Interviewer: What surface of the target does this binder cover?

Designer: A mostly helical face of a bacterial antitoxin, along with an adjoining loop, where hydrophobic and aromatic side chains lie among charged ones. The binder is a 94-residue minibinder. Nothing here is measured in a lab: the structures and the effect of each mutation come from computed predictions.

Interviewer: The target sequence is: MAEVTIKIPDDIKDILGEINEMIYVEAVKEIARKKITYVQRRLKEMRKKIAIYEAKYGKSYGEFSQNVPDTLKGHDDWIEWSYLVDIADELAKKIEKLRFLIG

The starting binder, which receives all the mutations, is: MSFKEFRKEVEKFILEYIEENGLEKLDPKKREKIIDEVLDMLLGKGGYYYKKFEKYVEERYEEDEDPEEKAKKLLKKMVEHIFESKLRKLLEKQ

Backbone model:
């Protein structure tokens, strides 16, 4: 058994203290179940956009980053592609955490 | 952030890149040329990248607890990327 401390609004403090502890665990799991579908959809959208850049340049992000064309469009595409990769990684890690919470 | 603040950050990241990579030893004329080209790309072009970074901050606001700090990290990556690209091309011509 472990304890986690969180900050809560004062106006609901007493009510939350009266709720059975297992209800909190089940509420977290229920929220995680709803959230994981949304996050999975977001990740699919990011990967679709990444695939467009992969097709455009015939390269992976790592390969493209090593020799980006020295043009406005080349640098612009690199920054956008870099942004998408970062978001996709963050979303993939969030999915992993949500799966763990659901059990 | 304002354009004045954006410019200040770009200039700061350029100086940091030069210091971190020992580029104070580079020929001063070549170093100045690269700096001018980086500044023209990021600050010129009708403010293209300033407007783009404002948009990135707006798009990340709901997803991030600190969207401005994330935008600064992206800007630092862009400064380093462009500087390195220009430096590599300059050295290849020798």
């Amino acid at each position: 058994m472990a304890e986690v401390t969180i900050k809560i609004p004062d106006d609901i403090k007493d009510i939350l203290g009266e709720i059975n502890e297992m209800i909190y665990v089940e509420a977290v799991k229920e929220i995680a179940r709803k959230k994981i579908t949304y996050v999975q959809r977001r990740l699919k959208e990011m990967r679709k956009k990444i695939a467009i850049y992969e097709a455009k340049y015939g390269k992976s992000y790592g390969e493209f980053s090593q020799n980006v064309p020295d043009t406005l469009k080349g640098h612009d595409d690199w920054i956008e592609w870099s942004y998408l990769v970062d978001i996709a990684d963050e979303l993939a890690k969030k999915i992993e955490k949500l799966r763990f919470l659901i059990g | 952030m304002s354009f004045k603040e954006f410019r200040k950050e770009v200039e700061k990241f350029i100086l940091e890149y030069i210091e971190e990579n020992g580029l104070e030893k580079l020929d001063p004329k070549k170093r100045e040329k690269i700096i001018d080209e980086v500044l023209d790309m990021l600050l010129g072009k009708g403010g293209y990248y300033y407007k783009k970074f404002e948009k990135y901050v707006e798009e990340r606001y709901e997803e991030d607890e600190d969207p401005e700090e994330k935008a600064k990290k992206l800007l630092k990556k862009m400064v380093e990327h462009i500087f390195e690209s220009k430096l590599r091309k300059l050295l290849e011509k020798q």

In helix 4, K70 forms a salt bridge with target E90. How does K70Y change binding?

Designer: It leaves predicted binding as is. Y70 rests against target Y83, perhaps making up for the lost bridge. The starting binder remains the working design.

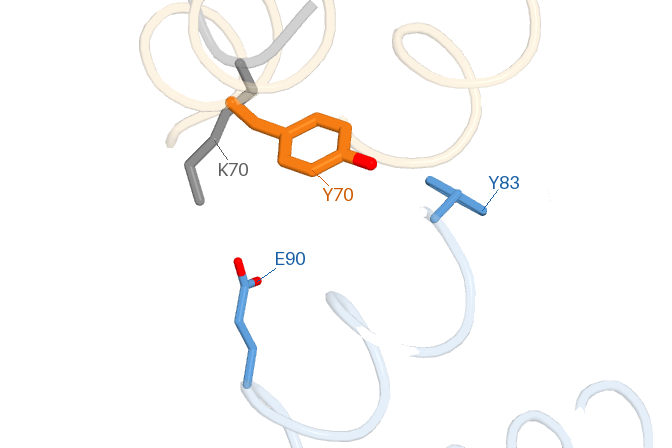
K70Y is shown near target Y83 and E90, with the old side chain gray, the new one orange and target residues blue. Dashes in these pictures mark polar contacts in a single prediction; only those that persist from model to model count as bonds in the text.

Interviewer: Y48 in helix 3 touches target L72 and hydrogen-bonds to target D76, while loop residue E63 pairs with target R42. What affinity change is expected for Y48H+E63L?

Designer: An increase, so this becomes the working design. H48 keeps the hydrogen bond. L63 lies against target R42 and I87, its backbone bonding to target K94. The added nonpolar contact may help, though neither mutation is tested alone.

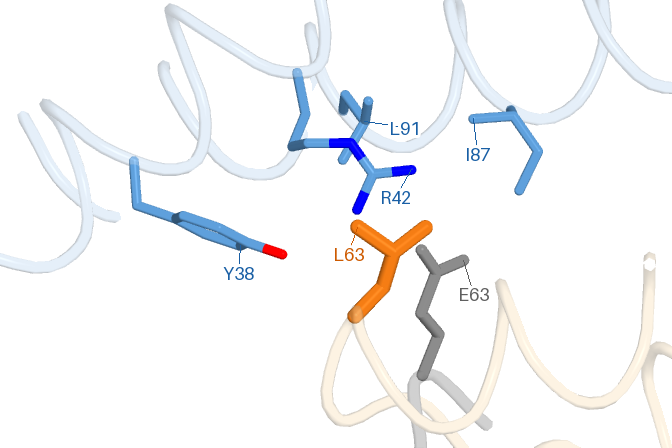
E63L is shown with target Y38, R42, I87 and L91.

Interviewer: Loop residue E62 only grazes target Y38 and R42. How would you categorise E62D?

Designer: As affinity-reducing, by prediction. D62 gains a salt bridge to target R42 and a backbone bond to target K94, but binder Y56 loses target E80. The shorter side chain may shift the binder at the expense of helix 3.

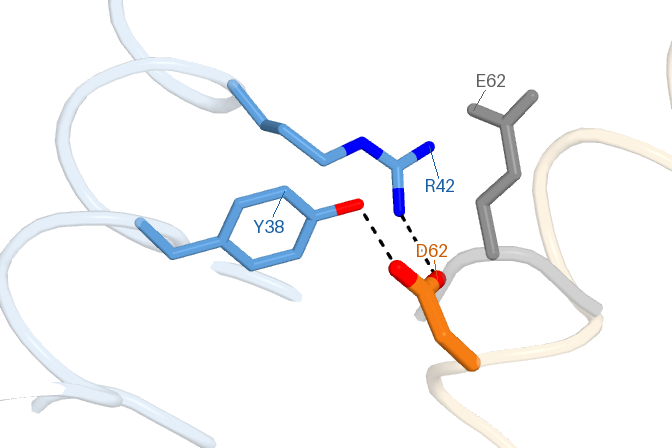
E62D is shown near target Y38 and R42, with the old binder laid onto the new pose.

Interviewer: L74 in helix 4 sits against target Y83. Is L74I predicted to bind more strongly?

Designer: No, it appears comparable, and L74 stays. Isoleucine meets the same ring, suggesting that either aliphatic shape serves.

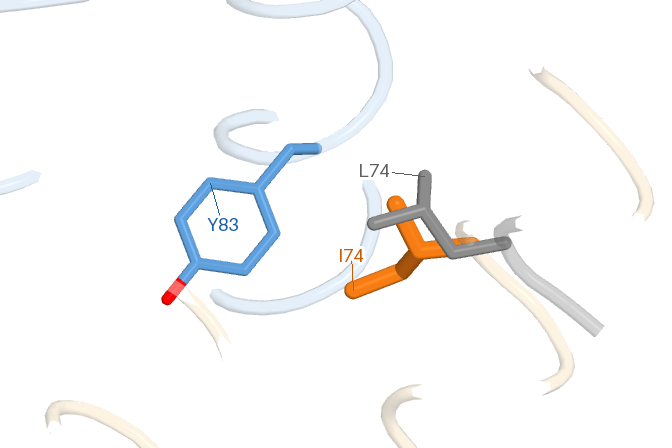
L74I is shown beside target Y83.

Interviewer: L63 contacts target R42, I87 and K94, and K86 in helix 4 pairs with target D70. Would L63V+K86N hold on more firmly?

Designer: No, less firmly in the model. V63 touches target L91 instead, N86 has no stable partner, and binder K77 loses its bridge to target D86. Shorter reach and lost charge could both contribute.

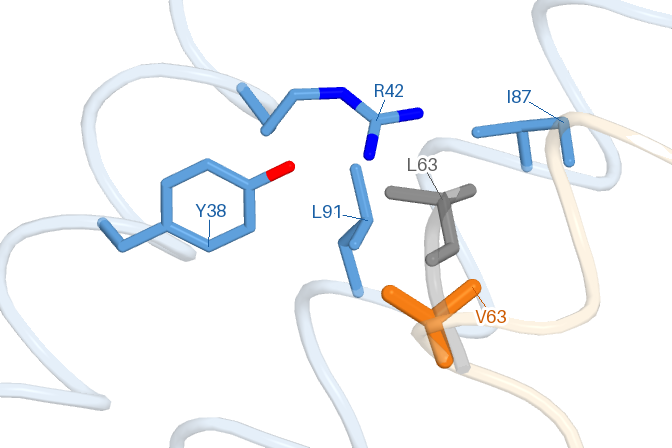
L63V is shown with target Y38, R42, I87 and L91.

Interviewer: K70 both touches target E90 and pairs with its charge. What does K70N do to binding?

Designer: Predicted binding is unchanged, so K70 stays. N70 hardly reaches target E90, which suggests, as the tyrosine mutant does, that this bridge is dispensable.

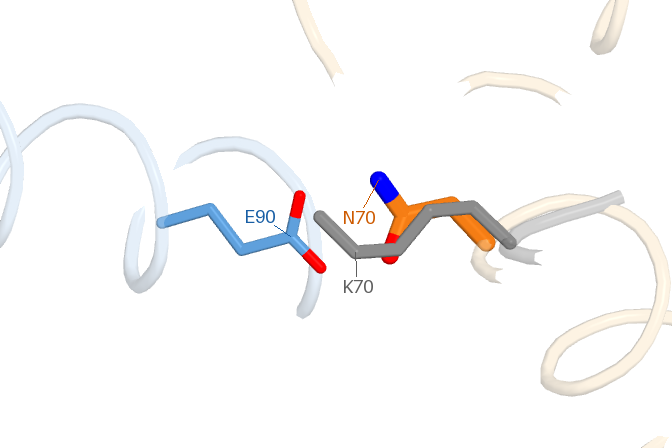
K70N is shown beside target E90.

Interviewer: I82 in helix 4 leans on target H75. What is the expected affinity change for I82F?

Designer: An increase, and F82 joins the working design. It touches both H75 and I79 on the target, so the larger ring probably fills this patch better.

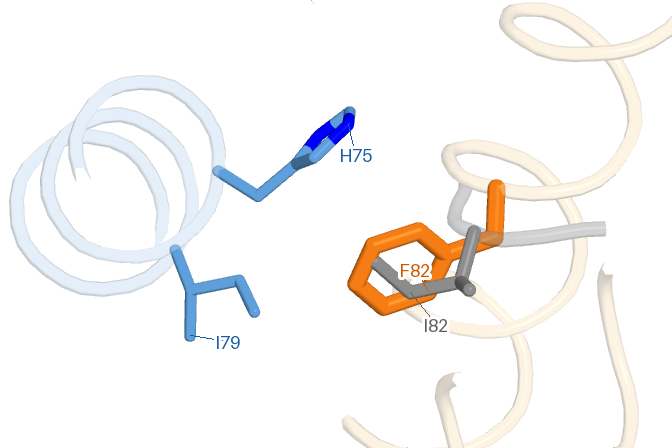
I82F is shown with target H75 and I79.

Interviewer: S85, also in helix 4, brushes target D70 and H75. Does S85P enhance affinity, reduce it, or neither?

Designer: It reduces predicted affinity. P85 makes no lasting contact, and binder Y56 loses target I79 and E80. Proline lacks the backbone hydrogen that a helix uses for bonding, so it may distort the fit.

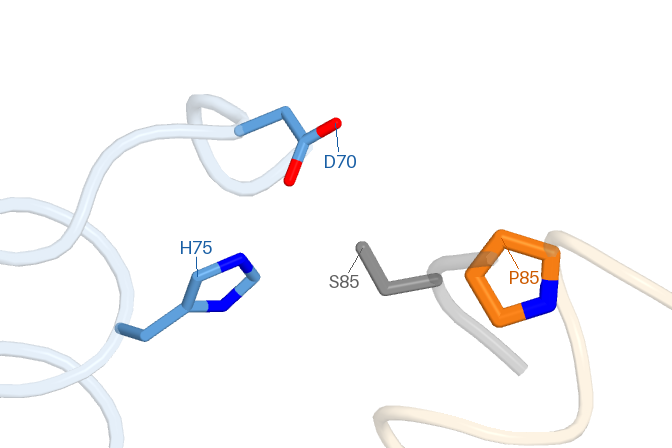
S85P is shown with target D70 and H75.

Interviewer: Loop residue R60 touches target I87 and forms a salt bridge with target E90. Is R60K predicted to bind more strongly?

Designer: No, it appears weaker. K60 lies against target Y83 and I87 without the bridge, and binder E59 loses its hydrogen bond to target Y83. Keeping the charge apparently does not preserve the loop's arrangement.

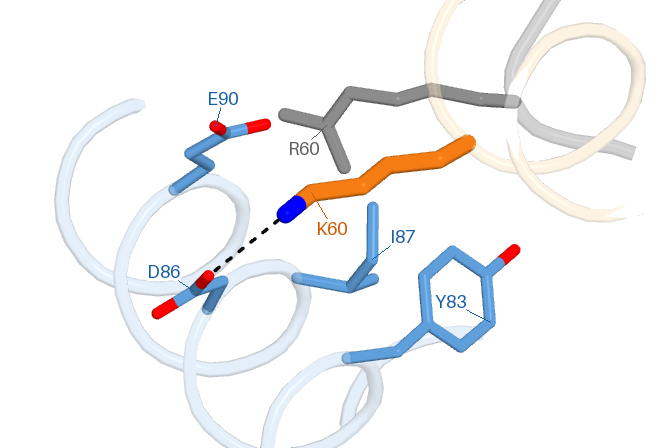
R60K is shown with target Y83, D86, I87 and E90.

Interviewer: In helix 3, Y49 contacts target L72, D76 and I79, and Y56 contacts target I79, E80 and Y83. Both make hydrogen bonds. Would Y49A+Y56M grip more firmly?

Designer: No, the predicted grip is looser. A49 has no consistent contact, while M56 keeps target I79 and Y83 but loses target E80. Removing the Y49 ring is a plausible cause, though the pair cannot establish that.

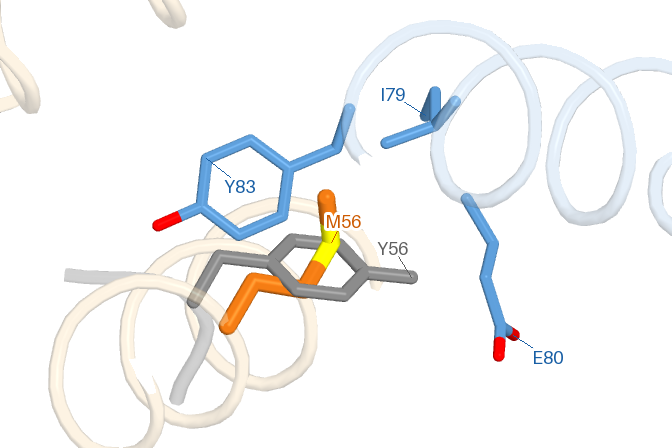
Y56M is shown with target I79, E80 and Y83.

Interviewer: M41 in helix 2 skims target L72 and H75, and K52 in helix 3 rests on target D76. How does M41L+K52Y change binding?

Designer: It erodes predicted binding sharply. L41 only grazes target H75. Y52 reaches target D76 and I79, but binder Y49 and Y56 each lose some packing. The new ring may crowd its neighbours, although L41 could share the blame.

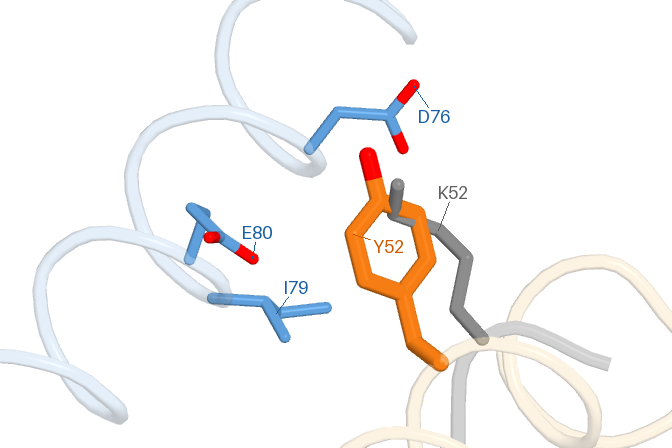
K52Y is shown with target D76, I79 and E80.

Interviewer: In helix 4, H81 nestles among target V68, H75 and W78, hydrogen-bonding to that histidine, and K89 pairs with target D70. What change in affinity is expected for H81F+K89R?

Designer: A decrease. R89 keeps the salt bridge, while F81 retains target V68 and W78 but loses target H75. Phenylalanine's inability to make that hydrogen bond is a likely contributor.

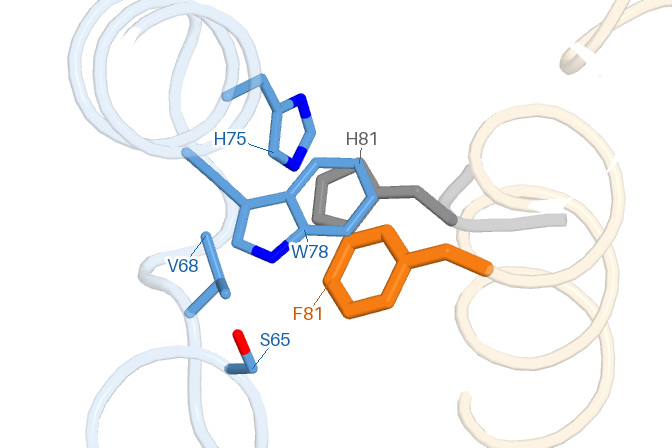
H81F is shown with target S65, V68, H75 and W78.

Interviewer: M41 lightly touches target L72 and H75, while F82 covers target H75 and I79. How do you classify M41E+F82I?

Designer: As strongly affinity-reducing in the prediction. E41 gains a hydrogen bond to target H75, but I82 loses target I79, and binder Y49 loses its bond to target D76. Undoing the phenylalanine probably costs something, and an acid near this acidic stretch may add to it.

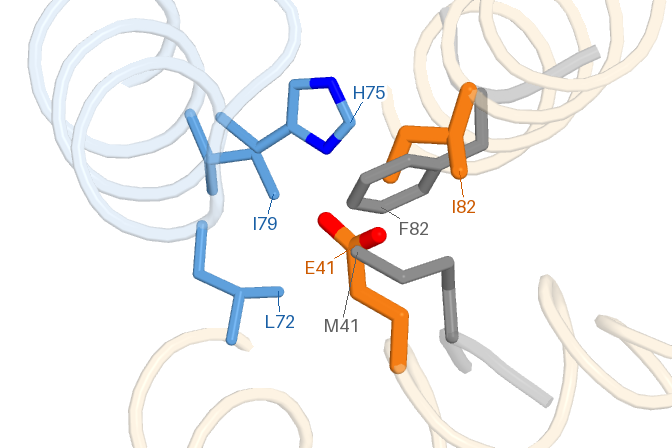
F82I and M41E are shown with target L72, H75 and I79.

Interviewer: R60 still touches target I87 and pairs with target E90. Is the R60D mutant predicted to bind more strongly?

Designer: Yes, it appears stronger and becomes the working design. D60 has no stable contact, but binder Y61 now settles against target R42, M46 and Y83. Aspartate may allow a loop arrangement that neither arginine nor lysine favors.

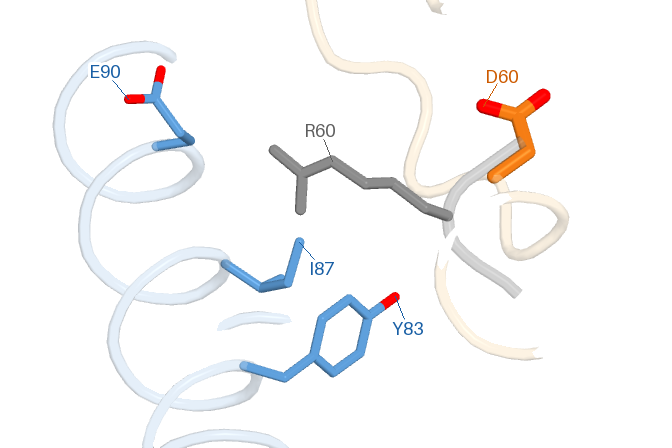
R60D is shown with target Y83, I87 and E90.

Interviewer: V57 in helix 3 has no regular partner, while H81 engages target V68, H75 and W78. Would V57L+H81N hold the target more firmly?

Designer: No, far less firmly, the model predicts. L57 stays out of contact. N81 keeps target W78 but trades target V68 and H75 for I79 and a hydrogen bond to S82. A small amide may be a poor substitute for the ring.

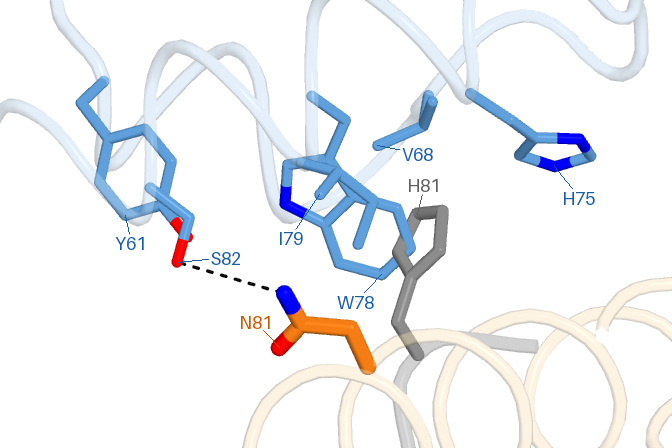
H81N is shown with target V68, H75, W78, I79 and S82.

Interviewer: L39 in helix 2 makes no persistent target contact, and H81 has the same partners as before. What does L39K+H81N do?

Designer: It greatly erodes predicted binding. K39 finds no partner, and N81 makes the same trade. Similar losses in both mutants point toward their shared H81N, although it never appears alone.

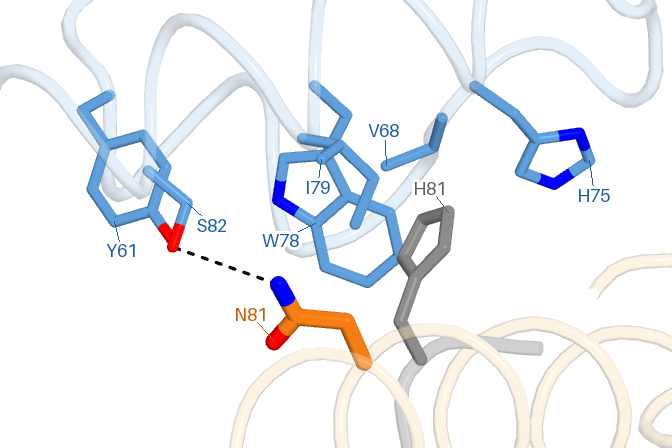
H81N is shown among target Y61, V68, H75, W78, I79 and S82.

Interviewer: Y56 lies against target I79, E80 and Y83, with hydrogen bonds to the latter two, and S85 grazes target D70 and H75. What is the expected affinity change for Y56L+S85T?

Designer: An increase, and both enter the working design. L56 keeps the packing without the hydrogen bonds, T85 sits more fully against target D70 and H75, and binder K52 gains a bridge to target E80. A closer fit may explain it, but the credit cannot be divided.

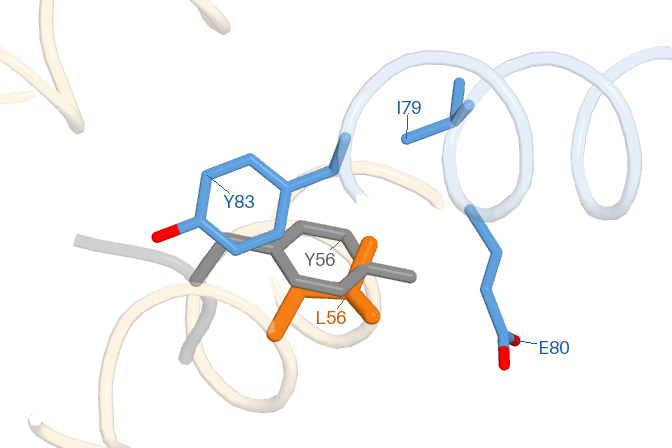
Y56L is shown with target I79, E80 and Y83.

Interviewer: K89 rests against target D70 in a salt bridge. Which category fits K89H?

Designer: Affinity-neutral, as computed, so K89 stays. H89 touches and hydrogen-bonds to the same aspartate, which seems an adequate exchange.

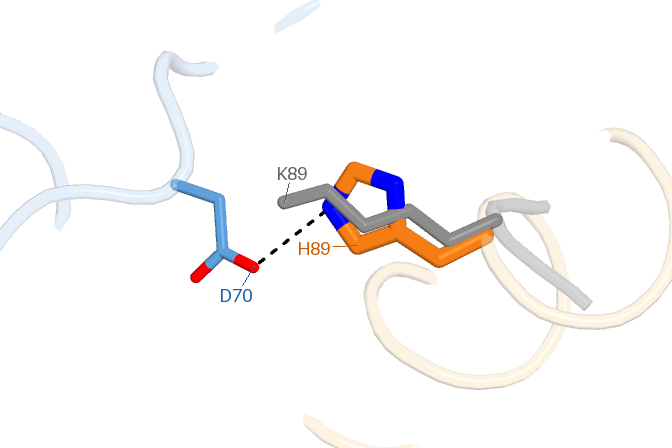
K89H is shown beside target D70.

Interviewer: K52 touches target D76 and pairs with target E80, while V57 now brushes target Y83. Is K52H+V57L predicted to bind more strongly?

Designer: No, it appears comparable and is not kept. H52 contacts target D76 and I79, bonding to the aspartate's backbone, and L57 meets target Y83. These gains may offset the lost bridge.

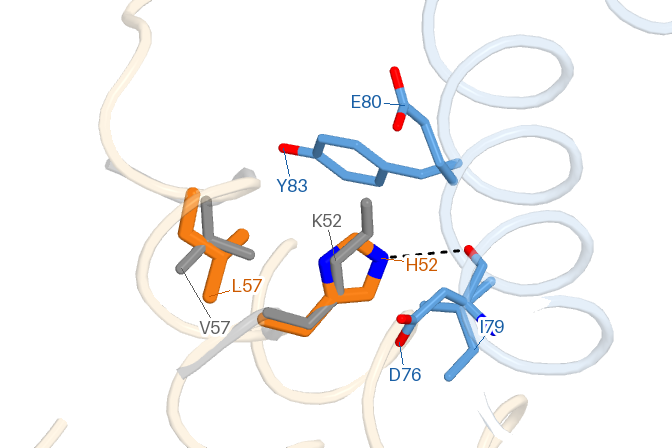
K52H and V57L are shown with target D76, I79, E80 and Y83.

Interviewer: Which design comes out best overall?

Designer: The one carrying Y48H+Y56L+R60D+E63L+I82F+S85T. Its predicted binding is far better than the start's, and its interface is modelled with confidence. Its sequence is: MSFKEFRKEVEKFILEYIEENGLEKLDPKKREKIIDEVLDMLLGKGGHYYKKFEKLVEEDYELDEDPEEKAKKLLKKMVEHFFETKLRKLLEKQ

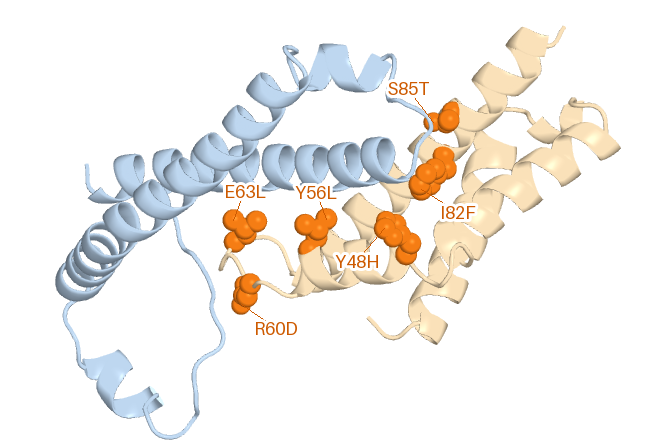
The final complex is shown with the target pale blue, the binder pale orange and side chains that differ from the start as orange spheres.

Interviewer: So what does this target want from a binder?

Designer: The predictions favor close packing along target L72, H75, W78, I79 and Y83. On binder helix 4, that means a hydrogen-bonding histidine at 81 and an aromatic ring at 82. Helix 3 supplies a hydrogen-bonding side chain at 48 and tyrosine at 49, and leucine at 56 is favored together with threonine at 85. Around this core, binder K52, K77, K86 and K89 complement the target's acids. In the binder's loop, the predictions favor aspartate at 60, with Y61 and L63 providing the packing.

Binder positions 70, 74 and 89 tolerate the substitutions tried singly. The predictions argue against proline at 85, lysine at 60 and aspartate at 62. Less certainly, since the evidence comes from pairs, they also argue against replacing H81, stripping the ring from Y49, or changing M41. A new contact is best judged by whether it leaves the central packing intact.